The target is a ClbS/DfsB family four-helix bundle protein from Chloroflexota.

Target sequence: MDKQLTTAQLLEVMHTARSNWEALLREAGEARLTEPGVEGDWSLKDIIAHITYFETWATNCLMAIRRGEPLPLPEYKGLSIDEENALIYERQRSLPLADVLRDSQISFQRSIESVQGLHDDDLYDVKFTRATGVAWSVHDLLDGDTYEHYQEHSVSVRAWLDRVAAH

Starting minibinder sequence: MRRNLTRRERKRLKKMVRLYLQEALKDYKEDANPANLAELIEVLRFARDNGLSFGEVYDLLDFILDWLGFDEASQEEVFRIAERVFEER

Folding the sequences together gives this model.
């Protein structure tokens, strides 16, 4: 039983999820953001870059839909979900932390901008997205790759923070 | 046995397949040559091998073929190609 959000409510959920995520990052402290082992071999830096990648793609899709422009294709063709994640991880692990953090902030702001000014009806009306060649709602395009993605990884990050604080 | 995809991951897979099918079908509509047919088949195999059902792919094709303006005979041809790909499994 899913409740439909207004645009204002979606923006509030996105801001709250981001604020909670940033609080976890602040609790970890900058010196710990590169420690491996938060999720498998991944550090918080790796998780941040992973979220940024998918958030950016989903945001680009919505902006293209709003502008009547062609949708961006996935960067890597023919990869399974696990193969795509692994390839992106390997490519991004050499990025400087400062670049990862900057890109994360830019991506979040763009995700907010992509939602601003949408009418409440546009979030769930597949007729809006079908006219531009997409068979799913605006909310379905965004939810998993924006605010839900922060929430999903927060579980592992919280567990890791509690573990390292105990030692 | 392949792991189950999460709800988010399944949405991602459908988004990828949707875009790949759109590109392959655009090319196939413009010129139904063997190379373009082979590309369409490879995308359909990708969808199958990554865990989409025939019904899920059927729904994507139904939307895309209508959106791209395939005539009825051409739509029937594409559905039959997809059916054969999924019967290979």
């Amino acid at each position: 039983m899913d409740k439909q959000l207004t645009t204002a409510q979606l923006l509030e959920v996105m801001h709250t999820a981001r604020s909670n995520w940033e609080a976890l990052l602040r609790e970890a402290g900058e010196a710990r953001l590169t420690e491996p082992g938060v999720e498998g071999d991944w550090s918080l830096k790796d998780i941040i870059a992973h979220i940024t990648y998918f958030e950016t793609w989903a945001t680009n899709c919505l902006m293209a839909i709003r502008r009547g422009e062609p949708l961006p294709l996935p960067e890597y063709k023919g990869l399974s979900i696990d193969e795509e994640n692994a390839l992106i991880y390997e490519r991004q692990r050499s990025l400087p932390l400062a670049d990862v953090l900057r890109d994360s902030q830019i991506s979040f702001q763009r995700s907010i901008e992509s939602v601003q000014g949408l009418h409440d009806d546009d979030l769930y009306d597949v007729k809006f997205t079908r006219a531009t060649g997409v068979a799913w709602s605006v909310h379905d395009l965004l939810d998993g790759d924006t605010y839900e993605h922060y929430q999903e990884h927060s579980v592992s990050v919280r567990a890791w923070l509690d573990r390292v604080a105990a030692h | 046995m392949r792991r189950n995809l999460t709800r988010r991951e399944r949405k991602r897979l459908k988004k990828m397949v949707r875009l790949y099918l759109q590109e392959a079908l655009k090319d196939y509509k413009e010129d139904a040559n063997p190379a373009n047919l082979a590309e369409l088949i490879e995308v359909l195999r990708f969808a199958r091998d990554n865990g989409l059902s025939f019904g899920e792919v059927y729904d994507l094709l139904d939307f895309i073929l209508d959106w791209l303006g395939f005539d009825e005979a051409s739509q029937e041809e594409v559905f039959r190609i997809a059916e054969r790909v999924f019967e290979e499994r």

Every structure here was predicted, and every verdict on binding was computed from those structures rather than measured.

The first mutant was R12F, in the binder's first helix, where Arg12 lay against the target's Phe54 and Ile81 and formed a salt bridge with its Glu84. The modelled interface deteriorated. Phenylalanine kept those neighbours and reached the target's Trp57, but it could offer Glu84 no polar bond, which probably cost more than the extra packing returned. The starting design remained the template, the best design so far.

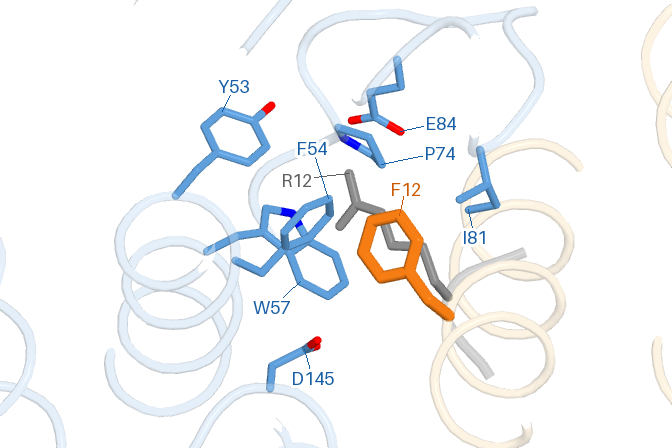
R12F is shown with the target's Phe54, Trp57, Ile81 and Glu84, with the old side chain in gray, the new one in orange and target residues in blue. Here and below, any dashes link polar atoms that lie close in one sampled model; some don't hold up in repeat predictions, and the text doesn't count them.

In the second helix, E39V replaced a glutamate that paired with the target's Lys77. Predicted affinity was essentially unchanged. Valine made no lasting contact with the target, so that salt bridge seemed dispensable. The swap was not kept.

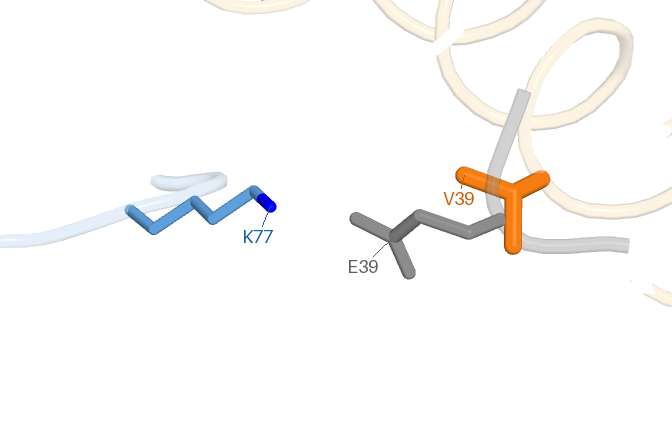
E39V is shown beside the target's Lys77.

Back in the first helix, M16K changed a methionine that rested on the target's Pro74. This swap was predicted to strengthen binding. Lysine preserved the proline contact while adding a salt bridge to the target's Glu84 and a hydrogen bond to the backbone of its Leu79. The likely advantage was a side chain that could pack along its length and make polar bonds at its tip. This mutant became the template.

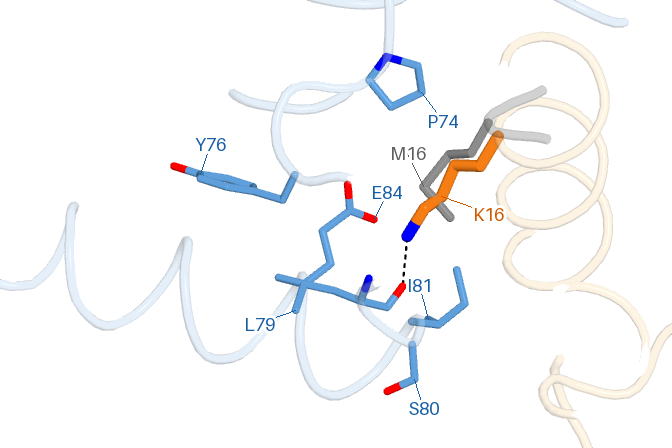
M16K is shown with the target's Pro74, Leu79 and Glu84.

K14P, in the same helix, replaced a lysine that only grazed the target's Trp136. Predicted affinity was far lower. Proline had no persistent target contact, and the binder's nearby Lys11 and Lys15 lost their salt bridges to the target's Asp140 and Asp145, respectively. Lys15 also left the target's Trp57. Proline cannot donate the backbone hydrogen bond that a helix needs, so it probably distorted this stretch and displaced its neighbours. The template stayed as it was.

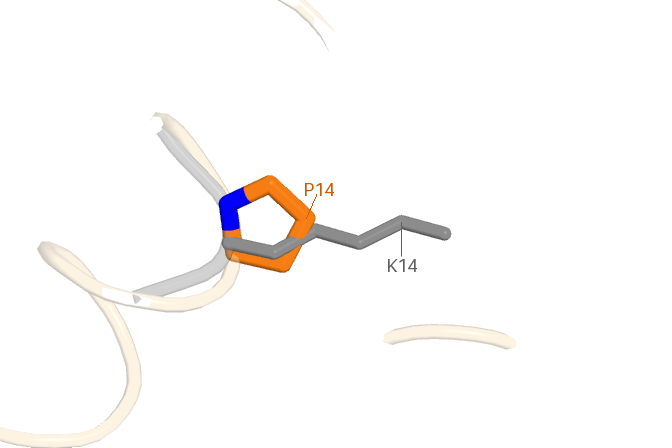
K14P is shown with no target residue close enough to be drawn.

A turn further along, R18H changed an arginine that leaned on the target's Trp136 and hydrogen-bonded to the backbone of its Gly133. The modelled interface improved. Histidine retained both contacts and added packing against the target's Val134, while the binder's Gln22 also bonded to the Gly133 backbone. A compact ring may have fitted this loop better, although the binder's Lys15 gave up its salt bridge to the target's Asp145. R18H joined M16K in the template.

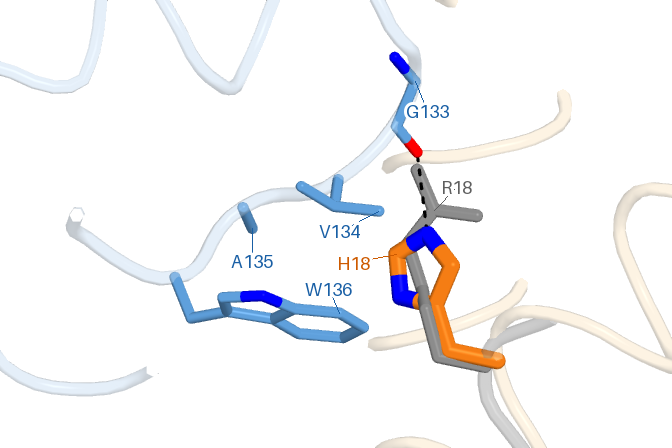
R18H is shown against the target's Gly133, Val134 and Trp136.

N50Q lengthened an asparagine in the second helix that touched the target's Ser80. The mutant was expected to bind about as well as the template. Glutamine met the same serine, suggesting that the extra reach offered little here, and Asn50 was retained.

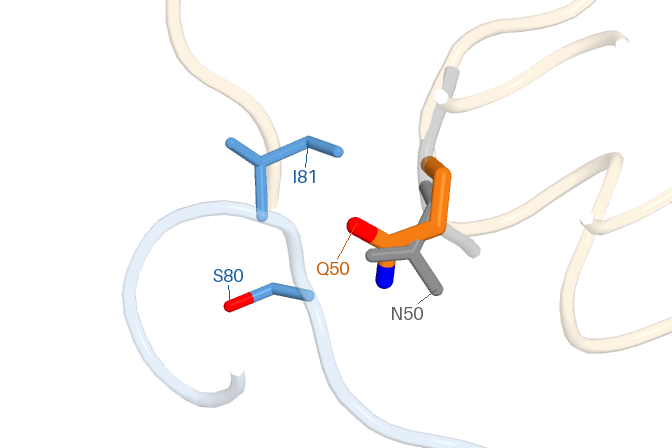
N50Q is shown near the target's Ser80 and Ile81.

In the third helix, F63V replaced a phenylalanine that spread across the target's Arg130, Gly133, Val134 and Ala135. Predicted binding held roughly level. Valine reached only Arg130 and Ala135, while the binder's Gln22 and Trp67 formed new hydrogen bonds to the backbone of the same target segment. Either the ring contributed little or those adjustments made up for it. The template kept Phe63.

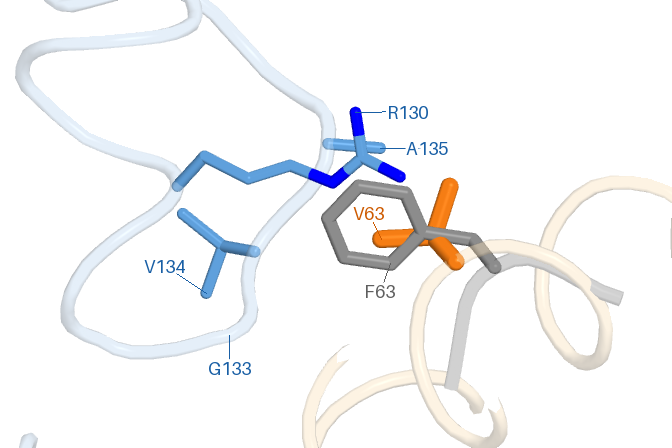
F63V is shown with the target's Arg130, Gly133, Val134 and Ala135.

R3D reversed a charge in the binder's N-terminal loop, where Arg3 formed a salt bridge with the target's Asp82. The modelled interface neither improved nor deteriorated appreciably. Aspartate made no stable target contact, but the binder's adjacent Arg2 took over the bridge, which may explain the tolerance. This swap was set aside.

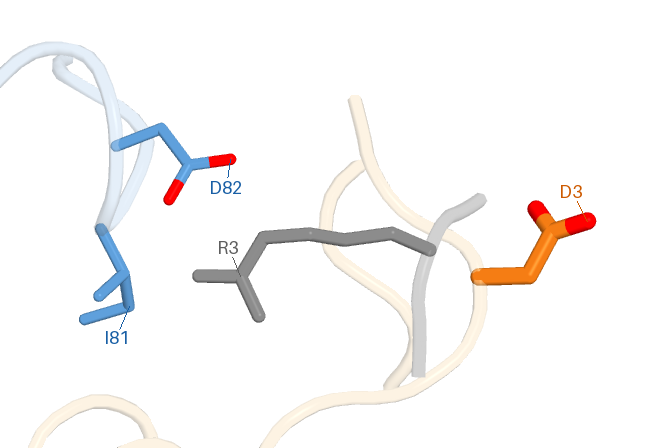
R3D is shown near the target's Ile81 and Asp82.

R8D reversed a charge in the first helix. Arg8 had packed against the target's Gly144 and His149, hydrogen-bonded to that histidine, and formed salt bridges with Asp145 and Glu152. The swap was predicted to diminish binding. Aspartate still touched Gly144, but now sat close to the target's Asp143, Glu148 and Glu152, probably trading attraction for repulsion. The binder's Arg12 also switched from the target's Glu84 to Asp145. Arg8 stayed in the template.

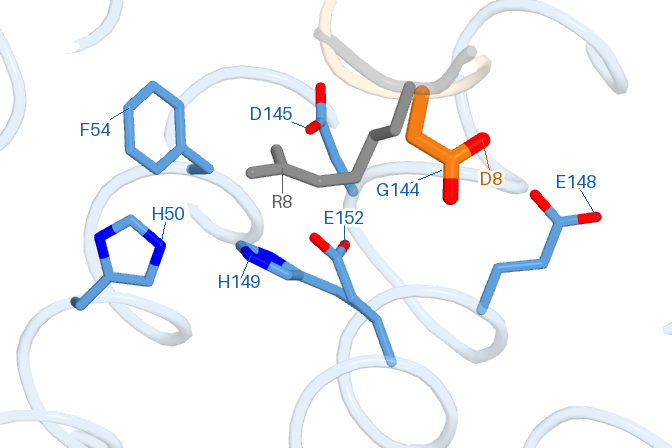
R8D is shown with the target's Gly144, Asp145, Glu148, His149 and Glu152.

R12Y returned to the arginine that contacted the target's Phe54 and Ile81 and paired with its Glu84. This mutant was expected to be a stronger binder. Tyrosine packed against all of these, extended to the target's Trp57 and Pro74, and hydrogen-bonded to Glu84. The binder's Lys16 also gained contacts with the target's Tyr76 backbone and Lys77.

Tyrosine apparently combined a ring suited to this largely hydrophobic patch with the polar partner for Glu84 that phenylalanine had lacked. The two rings were tried on different templates, however, so the hydroxyl may not have been the whole explanation. R12Y was carried forward with M16K and R18H.

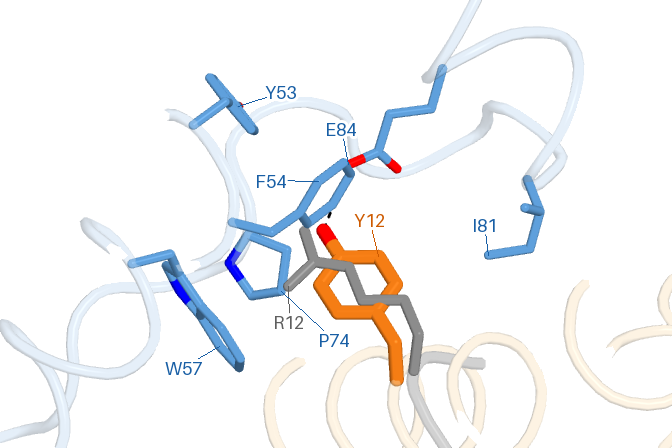
R12Y is shown among the target's Phe54, Trp57, Pro74, Ile81 and Glu84.

Y12V then replaced that tyrosine, with its broad packing and its hydrogen bond to the target's Glu84. The modelled interface deteriorated sharply. Valine touched only the target's Phe54 and Ile81, and the binder's Lys16 lost the contacts it had just gained. A short nonpolar side chain probably could neither fill the site nor satisfy the glutamate, so the template kept Tyr12.

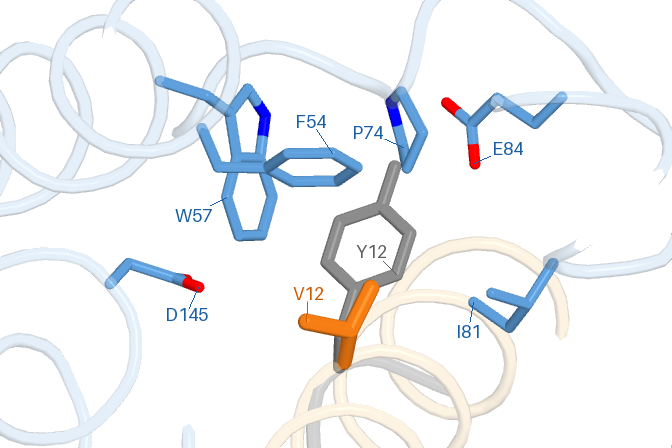
Y12V is shown with the target's Phe54, Trp57, Pro74, Ile81 and Glu84.

In the third helix, W67Y exchanged a tryptophan that lay on the target's Thr132 and Gly133 and hydrogen-bonded to the backbone of its Arg130. Predicted affinity hardly moved. Tyrosine preserved the packing without the hydrogen bond, suggesting that the bond added little. The template was unchanged.

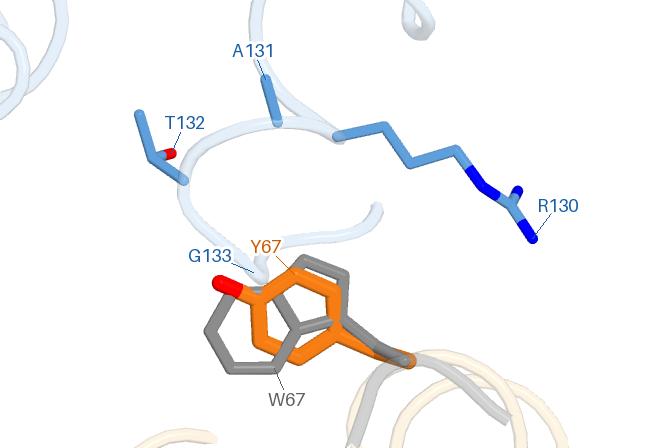
W67Y is shown beside the target's Arg130, Thr132 and Gly133.

K16D changed the lysine that by now packed on the target's Pro74 and Lys77, bonded to the backbones of Tyr76 and Leu79, and paired with Glu84. It was predicted to weaken binding. Aspartate kept only the Pro74 packing and brought a negative charge close to Glu84. Together with the earlier methionine, this suggested that the site favored a long, positive hydrogen-bond donor. Lys16 was retained.

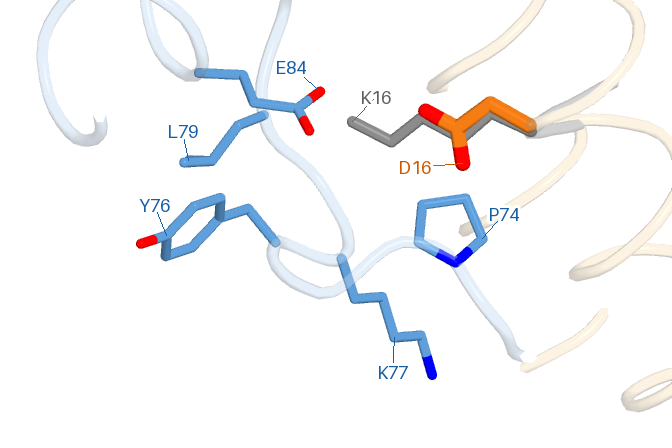
K16D is shown with the target's Pro74, Tyr76, Lys77, Leu79 and Glu84.

R8E revisited the arginine that engaged the target's Gly144, Asp145, His149 and Glu152. Predicted affinity was lower. Glutamate lost those contacts and lay near the target's Asp143 and Glu148, while the binder's Arg7 lost its bridge to Asp143. Both acids had now fared worse than arginine despite their different lengths, pointing to charge as the likely cause. The swap was dropped.

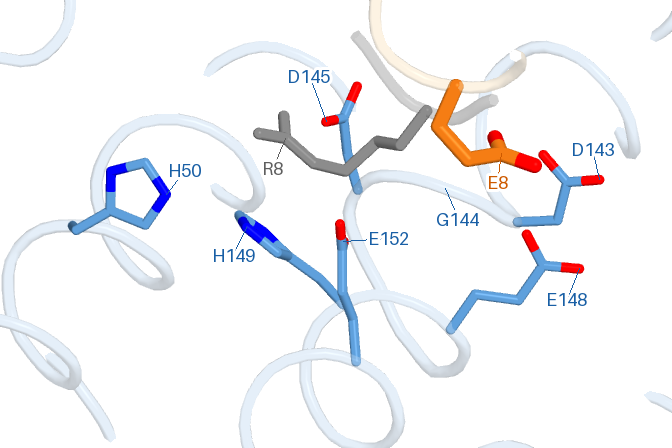
R8E is shown with the target's Asp143, Asp145, Glu148, His149 and Glu152.

Y12I put isoleucine in place of the tyrosine that spanned the target's Phe54, Trp57, Pro74, Ile81 and Glu84. The mutant was expected to be a much weaker binder. Isoleucine kept Phe54 and Ile81 and touched the target's Asp145, but missed Trp57, Pro74 and Glu84. As with valine, the binder's Lys16 lost its hold on the target's Tyr76 and Lys77. Hydrophobicity seemed insufficient without reach and a polar tip, and Tyr12 stayed.

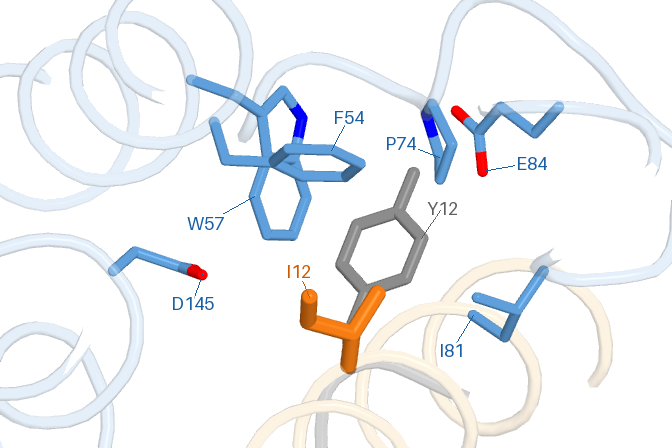
Y12I is shown with the target's Phe54, Trp57, Ile81, Glu84 and Asp145.

Q22V, in the first helix, replaced a glutamine that hydrogen-bonded to the backbone of the target's Gly133. It was predicted to leave binding much the same. Valine merely brushed the glycine, and the lost bond may have mattered little because the binder's His18 also served that backbone. This swap was not adopted.

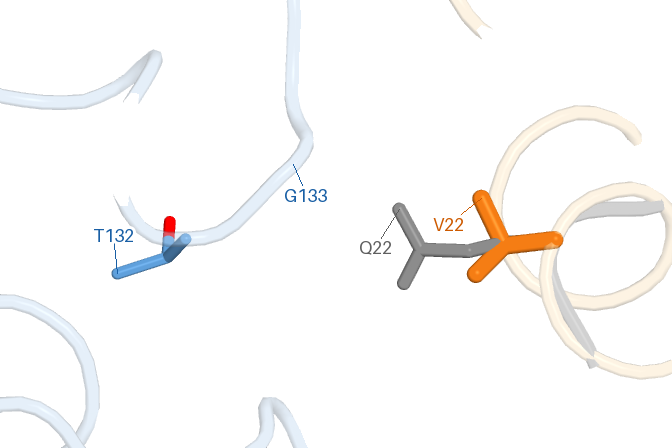
Q22V is shown near the target's Thr132 and Gly133.

The best design overall was therefore R12Y+M16K+R18H. Its interface was modelled with confidence, and its predicted affinity was far higher than that of the starting design.

Final sequence: MRRNLTRRERKYLKKKVHLYLQEALKDYKEDANPANLAELIEVLRFARDNGLSFGEVYDLLDFILDWLGFDEASQEEVFRIAERVFEER

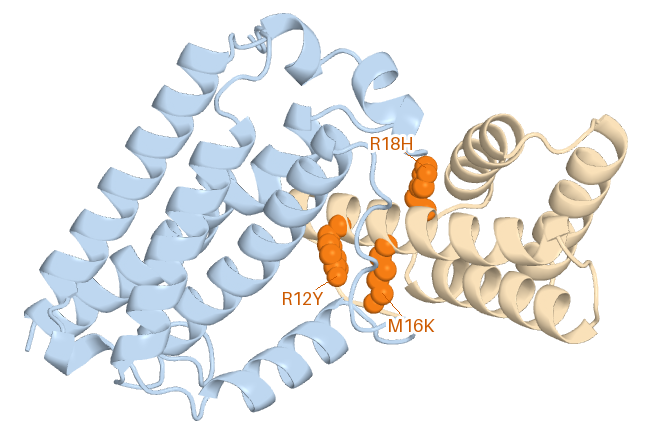
The whole final complex is shown with the target in pale blue, the binder in pale orange and the side chains changed by R12Y+M16K+R18H as orange spheres.

Taken together, the predictions favored a binder whose first helix carried the interface. At binder position 12 they preferred tyrosine, with a ring against the target's Phe54, Trp57, Pro74 and Ile81 and a hydroxyl for Glu84. At position 16 they preferred lysine, reaching the same glutamate and the backbone of the neighbouring target loop. Histidine suited position 18, against the target's Gly133, Val134 and Trp136, and arginine suited position 8, facing the acidic patch around the target's Asp145 and Glu152. The binder's Arg7, Lys11, Lys15, Leu19 and Tyr20 also lined the interface, but their importance was never tested directly.

The individual swaps at binder positions 3, 22, 39, 50, 63 and 67 made little predicted difference, even when they removed a salt bridge or hydrogen bond. The predictions argued against acidic residues at positions 8 and 16, against purely nonpolar side chains at position 12, especially short branched ones, and against proline within the binding helix, even at a position that hardly met the target.